# Tuning an antibody Fv against an aminoglycoside phosphotransferase

The target was a Caudoviricetes protein annotated as an aminoglycoside phosphotransferase, possibly just one domain of it. Its binding site was mostly helical, with a short loop and an aromatic and aliphatic patch bordered by charged residues.

Target sequence: MMARTLQDVEDARRRVNRIVNGWEAHYQHHLATTLLQRAKHTITNGGTHVVLSRKYQQILRDIDSLIDLADTRLKQHENNNQ

Starting Fv: VH: QVQLQESGPGLVKPSETLSLTCTVSGGSISDREYYWGWIRQPPGKGLEWIGSIHALGITFYNPSLKSRVTISVDTSKNQFSLKMNSMTAADTAVYYCAREDPGPYQGGKKGGGFPFQYWGQGTLVTVSS VL: QSALTQPPSVSGAPGQRVAISCTGSSANIGGGYYVHWYQQLPRTAPKLLIYGNSNRPSGVPDRFSGSQSGTSASLVITGLQPEDEADYFCQSYDSSSKAQVFGTGTKVTVL

This is the structural model for those sequences.
């Protein structure tokens, strides 16, 4: 259950890196942020042992940082291509 | 080799819902690197992108059609589907399914946009008046 | 409705060169979004001819070439053959409409 969620976070991380690749930026942004939002939802609903875990607290912070990075990279992509 | 085949009724009454299915063979719709699209072409006219779906269920719609279009995927059947509500004569067209390739065929150029590498044969959908 | 404009038709004799323009804007081609080209023979599905502005898929003859400059792209056919008589469409992503867009289409006639 959580193993799939963690794999989805890593998939999203790879896709955020592709946003600055430039050639599929809008698709990768949408897919990555959707995966991250779903993963965040799953973790926050995973029960007390998951939510209070130092491991999953760090993963939740990483998810928020990745969403912010994805948005920043999309804006940079749009500005660089004006 | 990947092959796509559209299936569904060739005749739809005005105001009814079109329902089409694309069956993928020679490849897996579950591959996270590809997107699966629907494109239509009115007879003698140009191509219009309807929308696309990723195997994770994430959709991308042409905003001009979004209010009446639903695209879905069934990975267990290796299929994806199109539903289009409130059909009119203007919706008479050949409907194609296609695979979008975001992948390694791009040679160092900037930008997004996905080529449609593999296409089905197309199916004519006529909306009777 | 299309953000990409092509000439309705071009023609040439066998062996000649024809060029097809695809005119867009800063929201699509000028924004750095790739241009892809499709050949559609009569009563058949489109076939990918050029992707990522200038790349040929396997099996496409080198007499087909693509280029992009500014807000426009061009497909060039050299050594025009009778079998090249078809409709040709460009395609790109348009960031203002958030849609994949196809060009208006060009019929190539071989004289």
């Amino acid at each position: 259950m959580m193993a799939r969620t963690l794999q989805d976070v890593e998939d999203a991380r790879r896709r955020v890196n592709r946003i600055v690749n430039g050639w599929e930026a809008h698709y990768q942004h949408h897919l990555a942020t959707t995966l991250l939002q779903r993963a965040k939802h799953t973790i926050t609903n995973g029960g007390t042992h998951v939510v209070l875990s130092r491991k999953y607290q760090q993963i939740l912070r990483d998810i928020d940082s990745l969403i912010d990075l994805a948005d920043t990279r999309l804006k940079q992509h749009e500005n660089n291509n004006q | 080799q990947v092959q796509l085949q559209e299936s569904g009724p060739g005749l739809v009454k005005p105001s009814e819902t079109l329902s089409l299915t694309c069956t993928v063979s020679g490849g897996s719709i579950s591959d996270r690197e590809y997107y699966w699209g629907w494109i239509r072409q009115p007879p003698g006219k140009g191509l219009e992108w309807i929308g696309s779906i990723h195997a994770l269920g994430i959709t991308f719609y042409n905003p001009s059609l979004k209010s009446r279009v639903t695209i879905s995927v069934d990975t267990s059947k290796n299929q994806f589907s199109l539903k289009m509500n409130s059909m009119t004569a203007a919706d008479t067209a050949v409907y194609y399914c296609a695979r979008e390739d975001p992948g390694p065929y791009q040679g160092g150029k900037k930008g997004g946009g996905f080529p449609f590498q593999y296409w089905g044969q197309g199916t004519l959908v006529t909306v009777s008046s | 409705q299309s953000a990409l404009t092509q000439p309705p038709s071009v023609s040439g004799a066998p062996g000649q060169r024809v060029a097809i323009s695809c005119t867009g804007s800063s929201a699509n081609i000028g924004g750095g979004y790739y241009v892809h080209w499709y050949q559609q023979l009569p009563r058949t599905a489109p076939k990918l001819l050029i992707y990522g502005n200038s790349n040929r898929p396997s099996g496409v003859p080198d007499r087909f070439s693509g280029s992009q400059s500014g807000t426009s792209a061009s497909l060039v056919i050299t050594g025009l053959q009778p079998e090249d008589e078809a409709d040709y469409f460009c395609q790109s992503y348009d960031s203002s409409s958030k849609a994949q867009v196809f060009g208006t289409g060009t019929k190539v006639t071989v004289l």

All structures, and all judgments of whether binding rose, fell or held steady, were computed rather than measured. Numbering is sequential along each chain, and binder residues are marked VH or VL. Each variant was built on the running best, initially the starting Fv, and its mutations were discarded unless stated otherwise.

## Variant 1

VH I58F/K110G changed an isoleucine resting on target L31 and T34 and a lysine grazing target W23. Following these mutations, predicted binding was reduced. No reliable pose emerged, so contacts could not explain the loss.

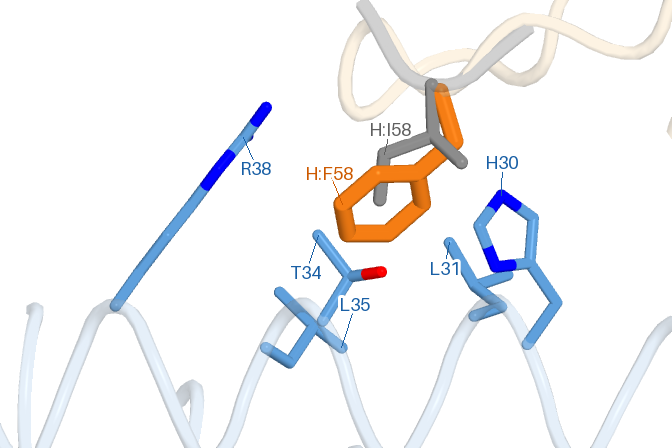
VH I58F overlaid on the earlier pose near target L31 and T34, with the old side chain gray, the new orange and target residues blue. Here and below, any dashes link polar atoms that lie close in one sampled model; only those that persist from model to model count as bonds in the text.

## Variant 2

VH E100M/G111E replaced a glutamate hydrogen-bonded to target Y27 and a glycine whose backbone bonded to that of target E24. The mutations compromised predicted affinity. The pose was uncertain, but a new carboxylate near target E24 may have been repelled.

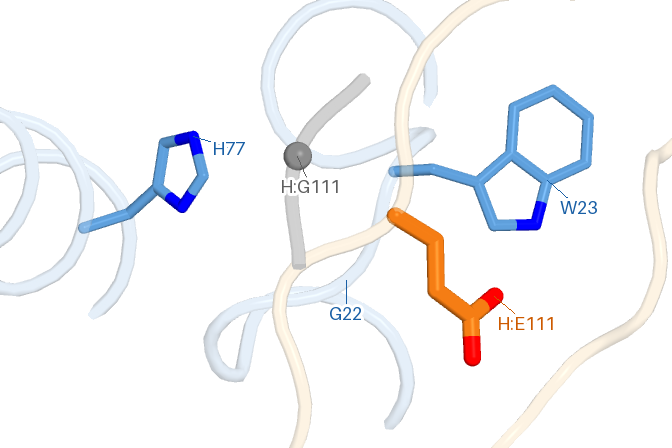
VH G111E with target G22, W23 and H77.

## Variant 3

VH F60L/VL S95A altered a phenylalanine lying against target Y27 and H30 and a serine brushing target H26. The variant was predicted to bind less strongly than the running best. Its placement was unresolved, though leucine plausibly covered the target rings less well.

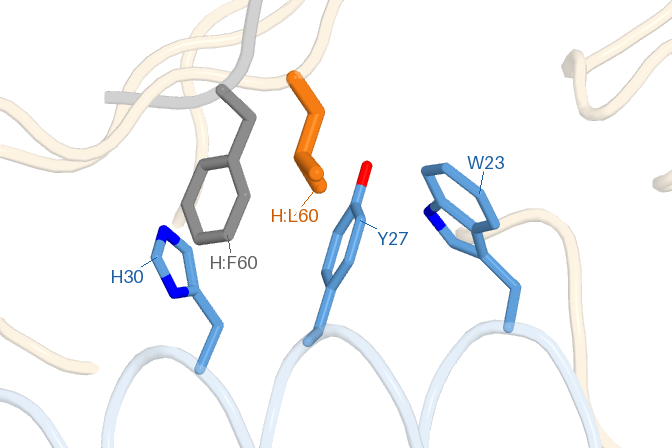
VH F60L with target W23, Y27 and H30.

## Variant 4

This variant combined VH Y35F/I58T/G103T with VL G31S. VH Y35 had contacted target Y27 and L31, and VH I58 target L31 and T34. VH G103 had no steady partner, while the VL G31 backbone bonded to target N81. Once mutated, the Fv became a weaker binder in the model. Without a dependable structure, no single mutation could be blamed.

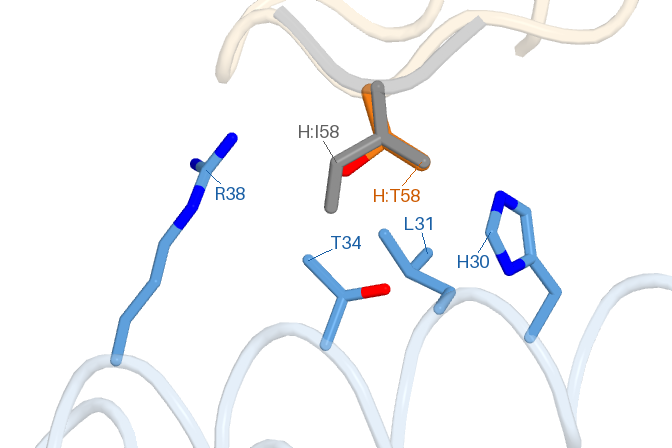
VH I58T overlaid on the earlier pose near target L31 and T34.

## Variant 5

VH F60L/VL Y93N removed the VH ring against target Y27 and H30 and the VL ring against target H26. With these mutations, the Fv was expected to grip the target worse. Its new contacts were undetermined, but lost aromatic packing was a plausible cause.

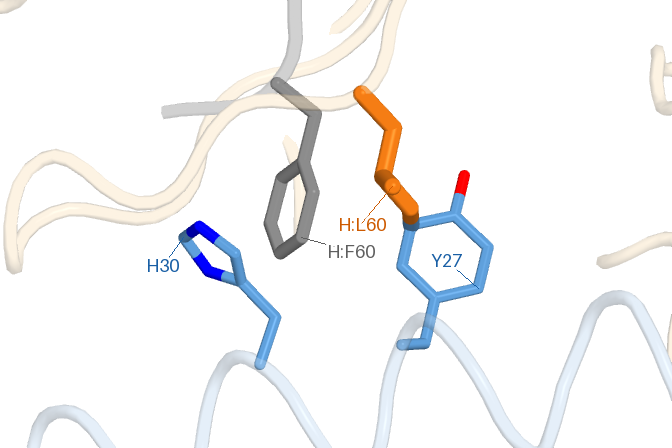
VH F60L with target Y27 and H30.

## Variant 6

VH R32L/P102F/G113V/F114I replaced an arginine salt-bridged to target D8 and D11, a proline without steady contacts, a glycine skimming target W23, and a phenylalanine against target E24 and Y27. Computed binding deteriorated. No clear pose resulted, although leucine's inability to form those salt bridges may have contributed.

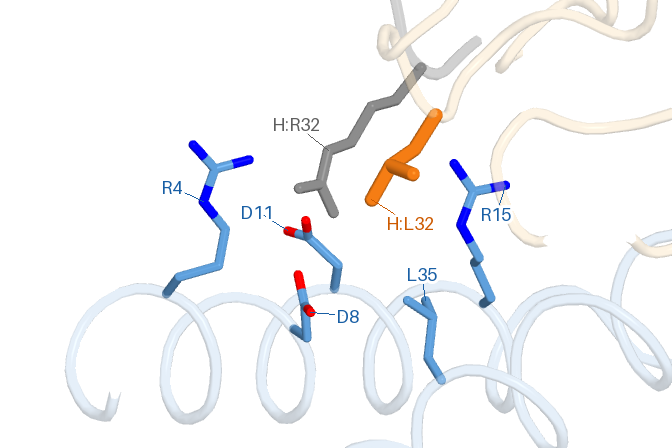
VH R32L with target D8, D11 and R15.

## Variant 7

VH G112F/VL Y93M changed a glycine bonded backbone to backbone with target W23 and a tyrosine against target H26. Following these mutations, predicted binding was essentially unaltered, and the starting Fv remained the running best. VH F112 only grazed target E24, while VL M93 still lay against target H26, suggesting that a flexible hydrophobic chain could substitute for the ring.

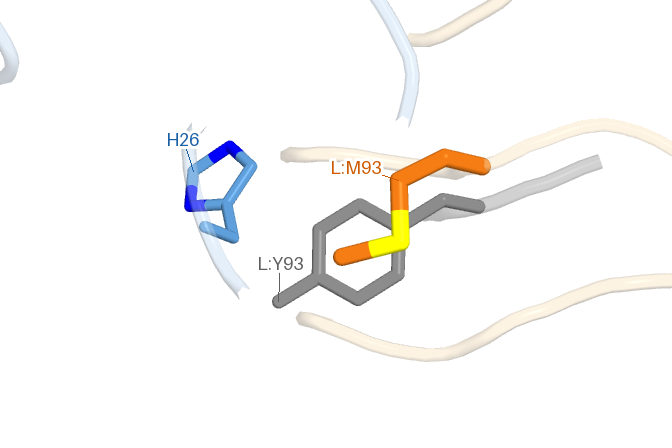
VL Y93M with target H26.

## Variant 8

VH F60Y/G111N altered the ring against target Y27 and H30 and the glycine bonded to the target E24 backbone. The mutations compromised modelled affinity. The geometry was unsettled, but burying a hydroxyl or restricting a flexible glycine could have been costly.

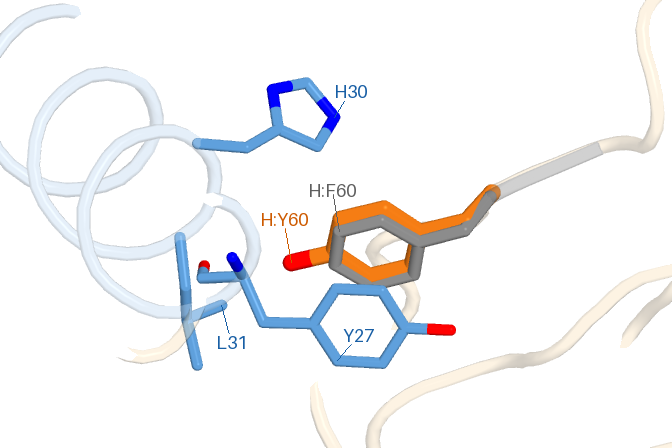
VH F60Y overlaid on the earlier pose near target Y27, H30 and L31.

## Variant 9

VH G112F/F114Q replaced the glycine bonded to target W23 and the phenylalanine against target E24 and Y27. The variant was computed to bind less strongly than the running best, and could not be placed reliably. Because VH G112F had been tolerated in variant 7, losing the VH F114 ring was the likelier cause.

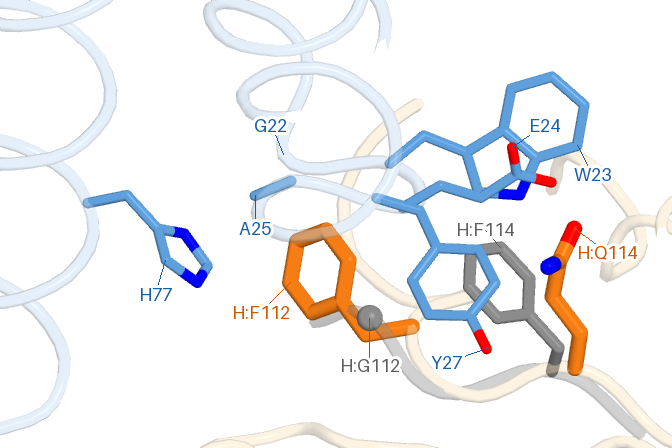
VH G112F/F114Q with target W23, E24 and Y27.

## Variant 10

VH K110M/VL Q100H changed the lysine grazing target W23 and a glutamine hydrogen-bonded to target Y27. Once these were introduced, the Fv became a tighter binder by prediction, and both were carried forward.

VH M110 settled against target E24, and VL H100 preserved the hydrogen bond to target Y27. Elsewhere, VH E100 gained packing against target Y27, while VL G31 lost its bond to target N81. Methionine's nonpolar surface and histidine's rigid polar ring may each have helped, but neither was tested alone.

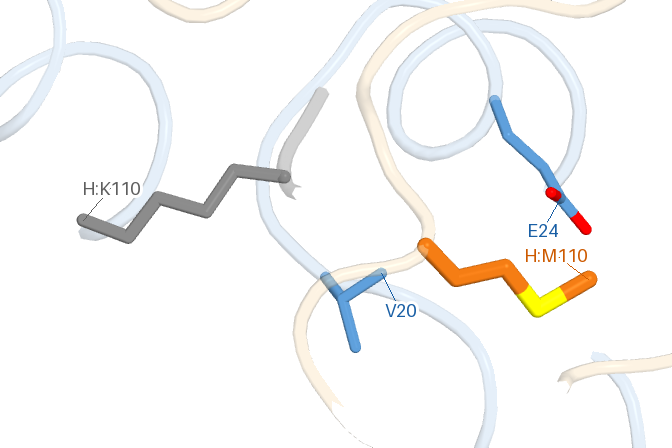
VH K110M near target V20 and E24, with the old binder overlaid on the new pose.

## Variant 11

VH L56I/F60W/K109E/G113T altered a leucine contacting target L35 and R38, the ring against target Y27 and H30, a lysine without a steady partner, and the glycine skimming target W23. With these mutations, the Fv was predicted to grip the target far worse. No trustworthy pose was available to explain why.

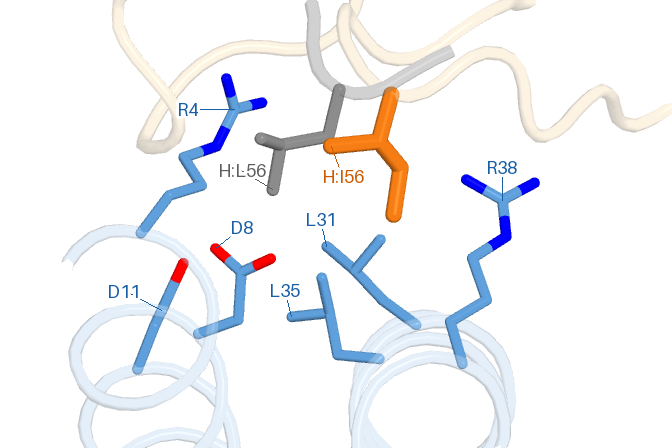
VH L56I with target L31, L35 and R38.

## Variant 12

VH H54D/T59H replaced a histidine against target L31 and a threonine whose backbone bonded to target H30. Predicted binding deteriorated sharply. The new contacts were unresolved, but aspartate beside a leucine would probably shed water without gaining a compensating partner.

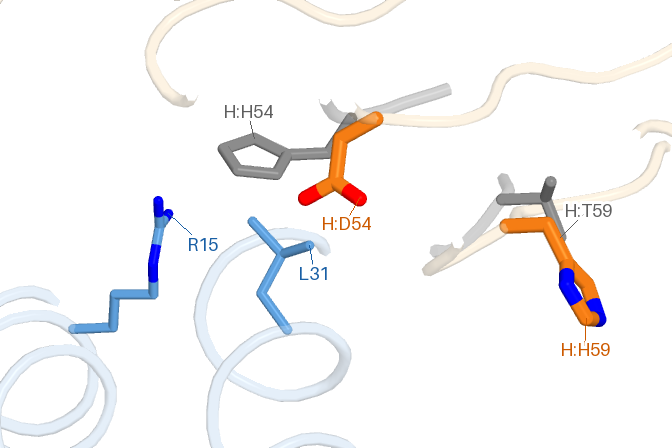
VH H54D/T59H with target R15 and L31.

## Variant 13

VH L56S/G57N/F60W/E100F changed the leucine contacting target L35 and R38, a glycine brushing target R38, the ring against target Y27 and H30, and the glutamate bonded to target Y27. Following these mutations, predicted binding was enhanced, and all four entered the running best.

VH W60 covered target Y27 and H30 and also reached target L31, while VH F100 lay against target W23 and Y27. VH S56 kept the backbone bond to target R38 but gave up target L35, and VH N57 had no steady partner. VH S52 gained packing and a hydrogen bond with target Y27, and VH E33 a salt bridge to target R15. Larger aromatic surfaces probably suited this hydrophobic patch, although variant 11 showed that VH F60W did not guarantee a gain.

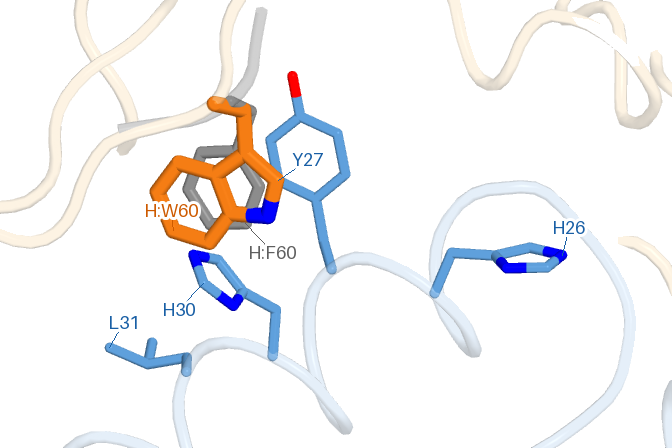
VH F60W with target Y27, H30 and L31.

## Variant 14

This variant combined VH S52Q/S56K/G111V with VL Y33F. The serines had bonded to target Y27 and R38, respectively, and the glycine had grazed target N21, W23 and E24. The tyrosine had rested on target G22 and W23 and bonded to target N81. The mutations severely compromised predicted affinity. The pose was doubtful, but crowding at VH position 52 or losing the tyrosine hydroxyl might have mattered.

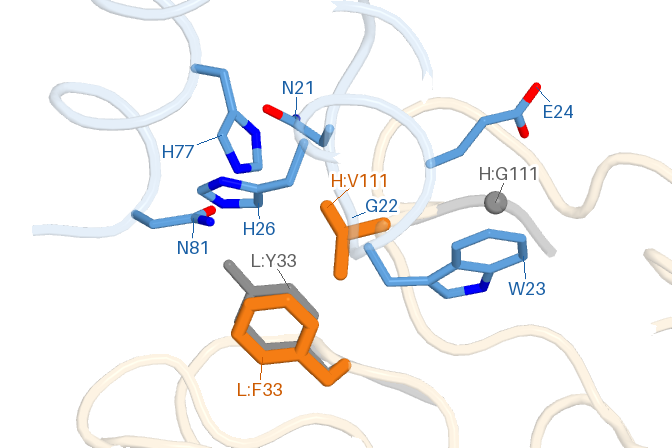
VH G111V/VL Y33F overlaid on the earlier pose near target G22, W23, E24 and N81.

## Variant 15

VH G107K/G112I replaced two CDR-H3 glycines, the first without steady contacts and the second lightly touching target W23 and E24. The variant was predicted to bind far more strongly than the running best, and took its place.

Neither new residue contacted the target steadily. Instead, the VH G103 backbone bonded to target E24, VH Y105 bonded to the target N17 backbone, and VH I58 reached target H30, while VH Y35 lost a bond to target R15. The benefit was probably indirect: replacing glycine restricts a loop and may have favored a better-fitting shape.

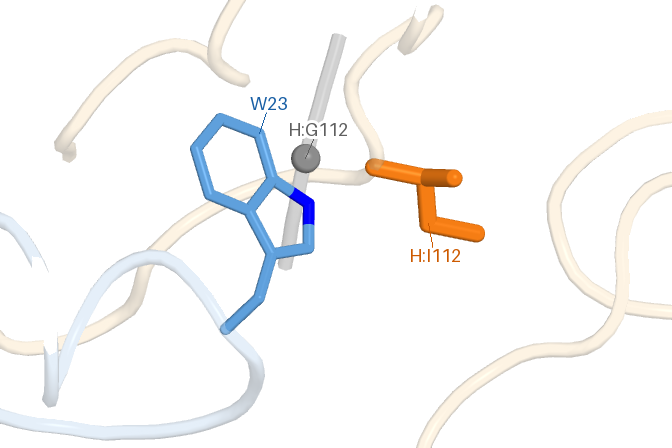
VH G112I with target W23.

## Variant 16

VH H54D/T59M/P102Y/Y105W altered the histidine against target L31, the threonine bonded to target H30, a proline grazing target W23 and E24, and the tyrosine engaging target N17 and R18. Once mutated, the Fv became a much weaker binder in the model. Its placement was uncertain, but the parallel with variant 12 cast suspicion on VH H54D.

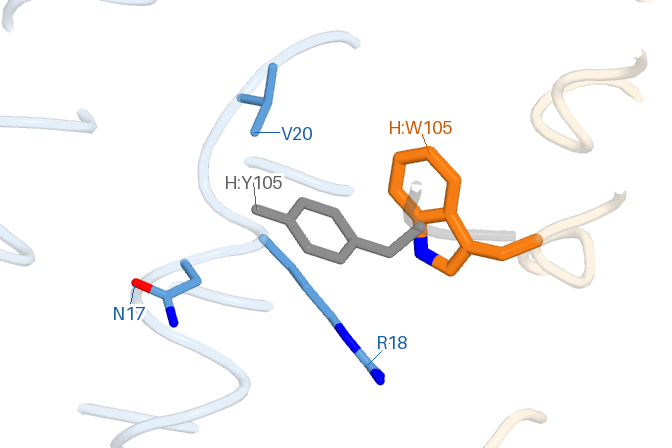
VH Y105W overlaid on the earlier pose near target N17, R18 and V20.

## Variant 17

VH Y35H/VL Y93W replaced the VH tyrosine against target W23, Y27 and L31 and the VL tyrosine against target W23 and H26. With these mutations, the Fv was expected to grip the target far worse. No convincing pose emerged; histidine may have offered too little hydrophobic surface, or tryptophan too much bulk.

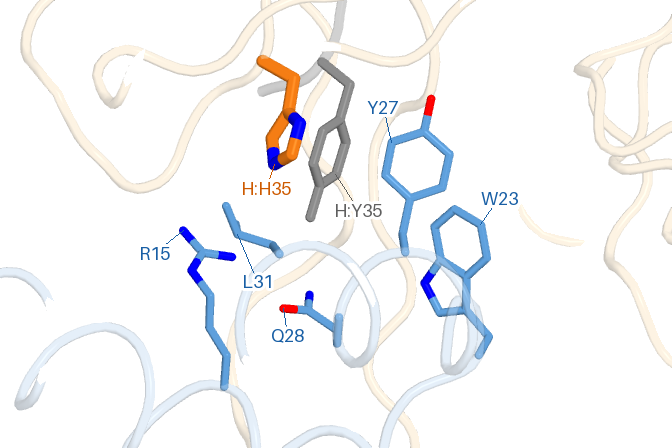
VH Y35H with target W23, Y27 and L31.

## The final design

Variant 15 was the overall best, with far stronger predicted binding than the start and a confidently modelled interface. It carried VH L56S/G57N/F60W/E100F/G107K/K110M/G112I and VL Q100H.

Final Fv: VH: QVQLQESGPGLVKPSETLSLTCTVSGGSISDREYYWGWIRQPPGKGLEWIGSIHASNITWYNPSLKSRVTISVDTSKNQFSLKMNSMTAADTAVYYCARFDPGPYQKGKMGIGFPFQYWGQGTLVTVSS VL: QSALTQPPSVSGAPGQRVAISCTGSSANIGGGYYVHWYQQLPRTAPKLLIYGNSNRPSGVPDRFSGSQSGTSASLVITGLQPEDEADYFCQSYDSSSKAHVFGTGTKVTVL

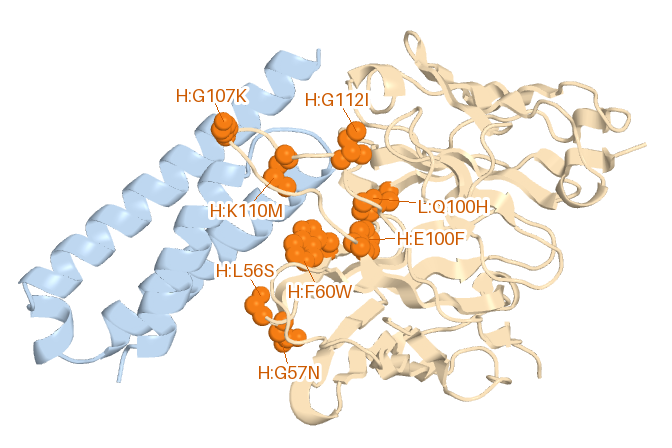
The final complex, with the target pale blue, the binder pale orange and side chains differing from the start as orange spheres.

## What the target wanted

The predictions favored aromatic and hydrophobic cover over target W23, H26, Y27, H30 and L31, supplied by VH Y35, H54, I58, W60 and F100 and VL Y93 and H100. Compact polar side chains, VH S52 and VL H100, provided hydrogen bonds to target Y27.

At the rim, the favored design offered complementary charges: VH R32 for target D8 and D11, and VH E33 for target R18. Tyrosines combined packing with hydrogen bonding, VH Y105 at target N17 and VL Y33 at target H26 and H77. In CDR-H3, the predictions favored a design with methionine at VH 110, against target R18 and E24, and with the glycines at VH 107 and 112 replaced together.

Because mutations always came in groups, the warnings remained tentative. The predictions argued against aspartate at VH 54, smaller side chains at VH 35, 60 or 114, losing the charge of VH R32, and replacing VH I58 or VH G111.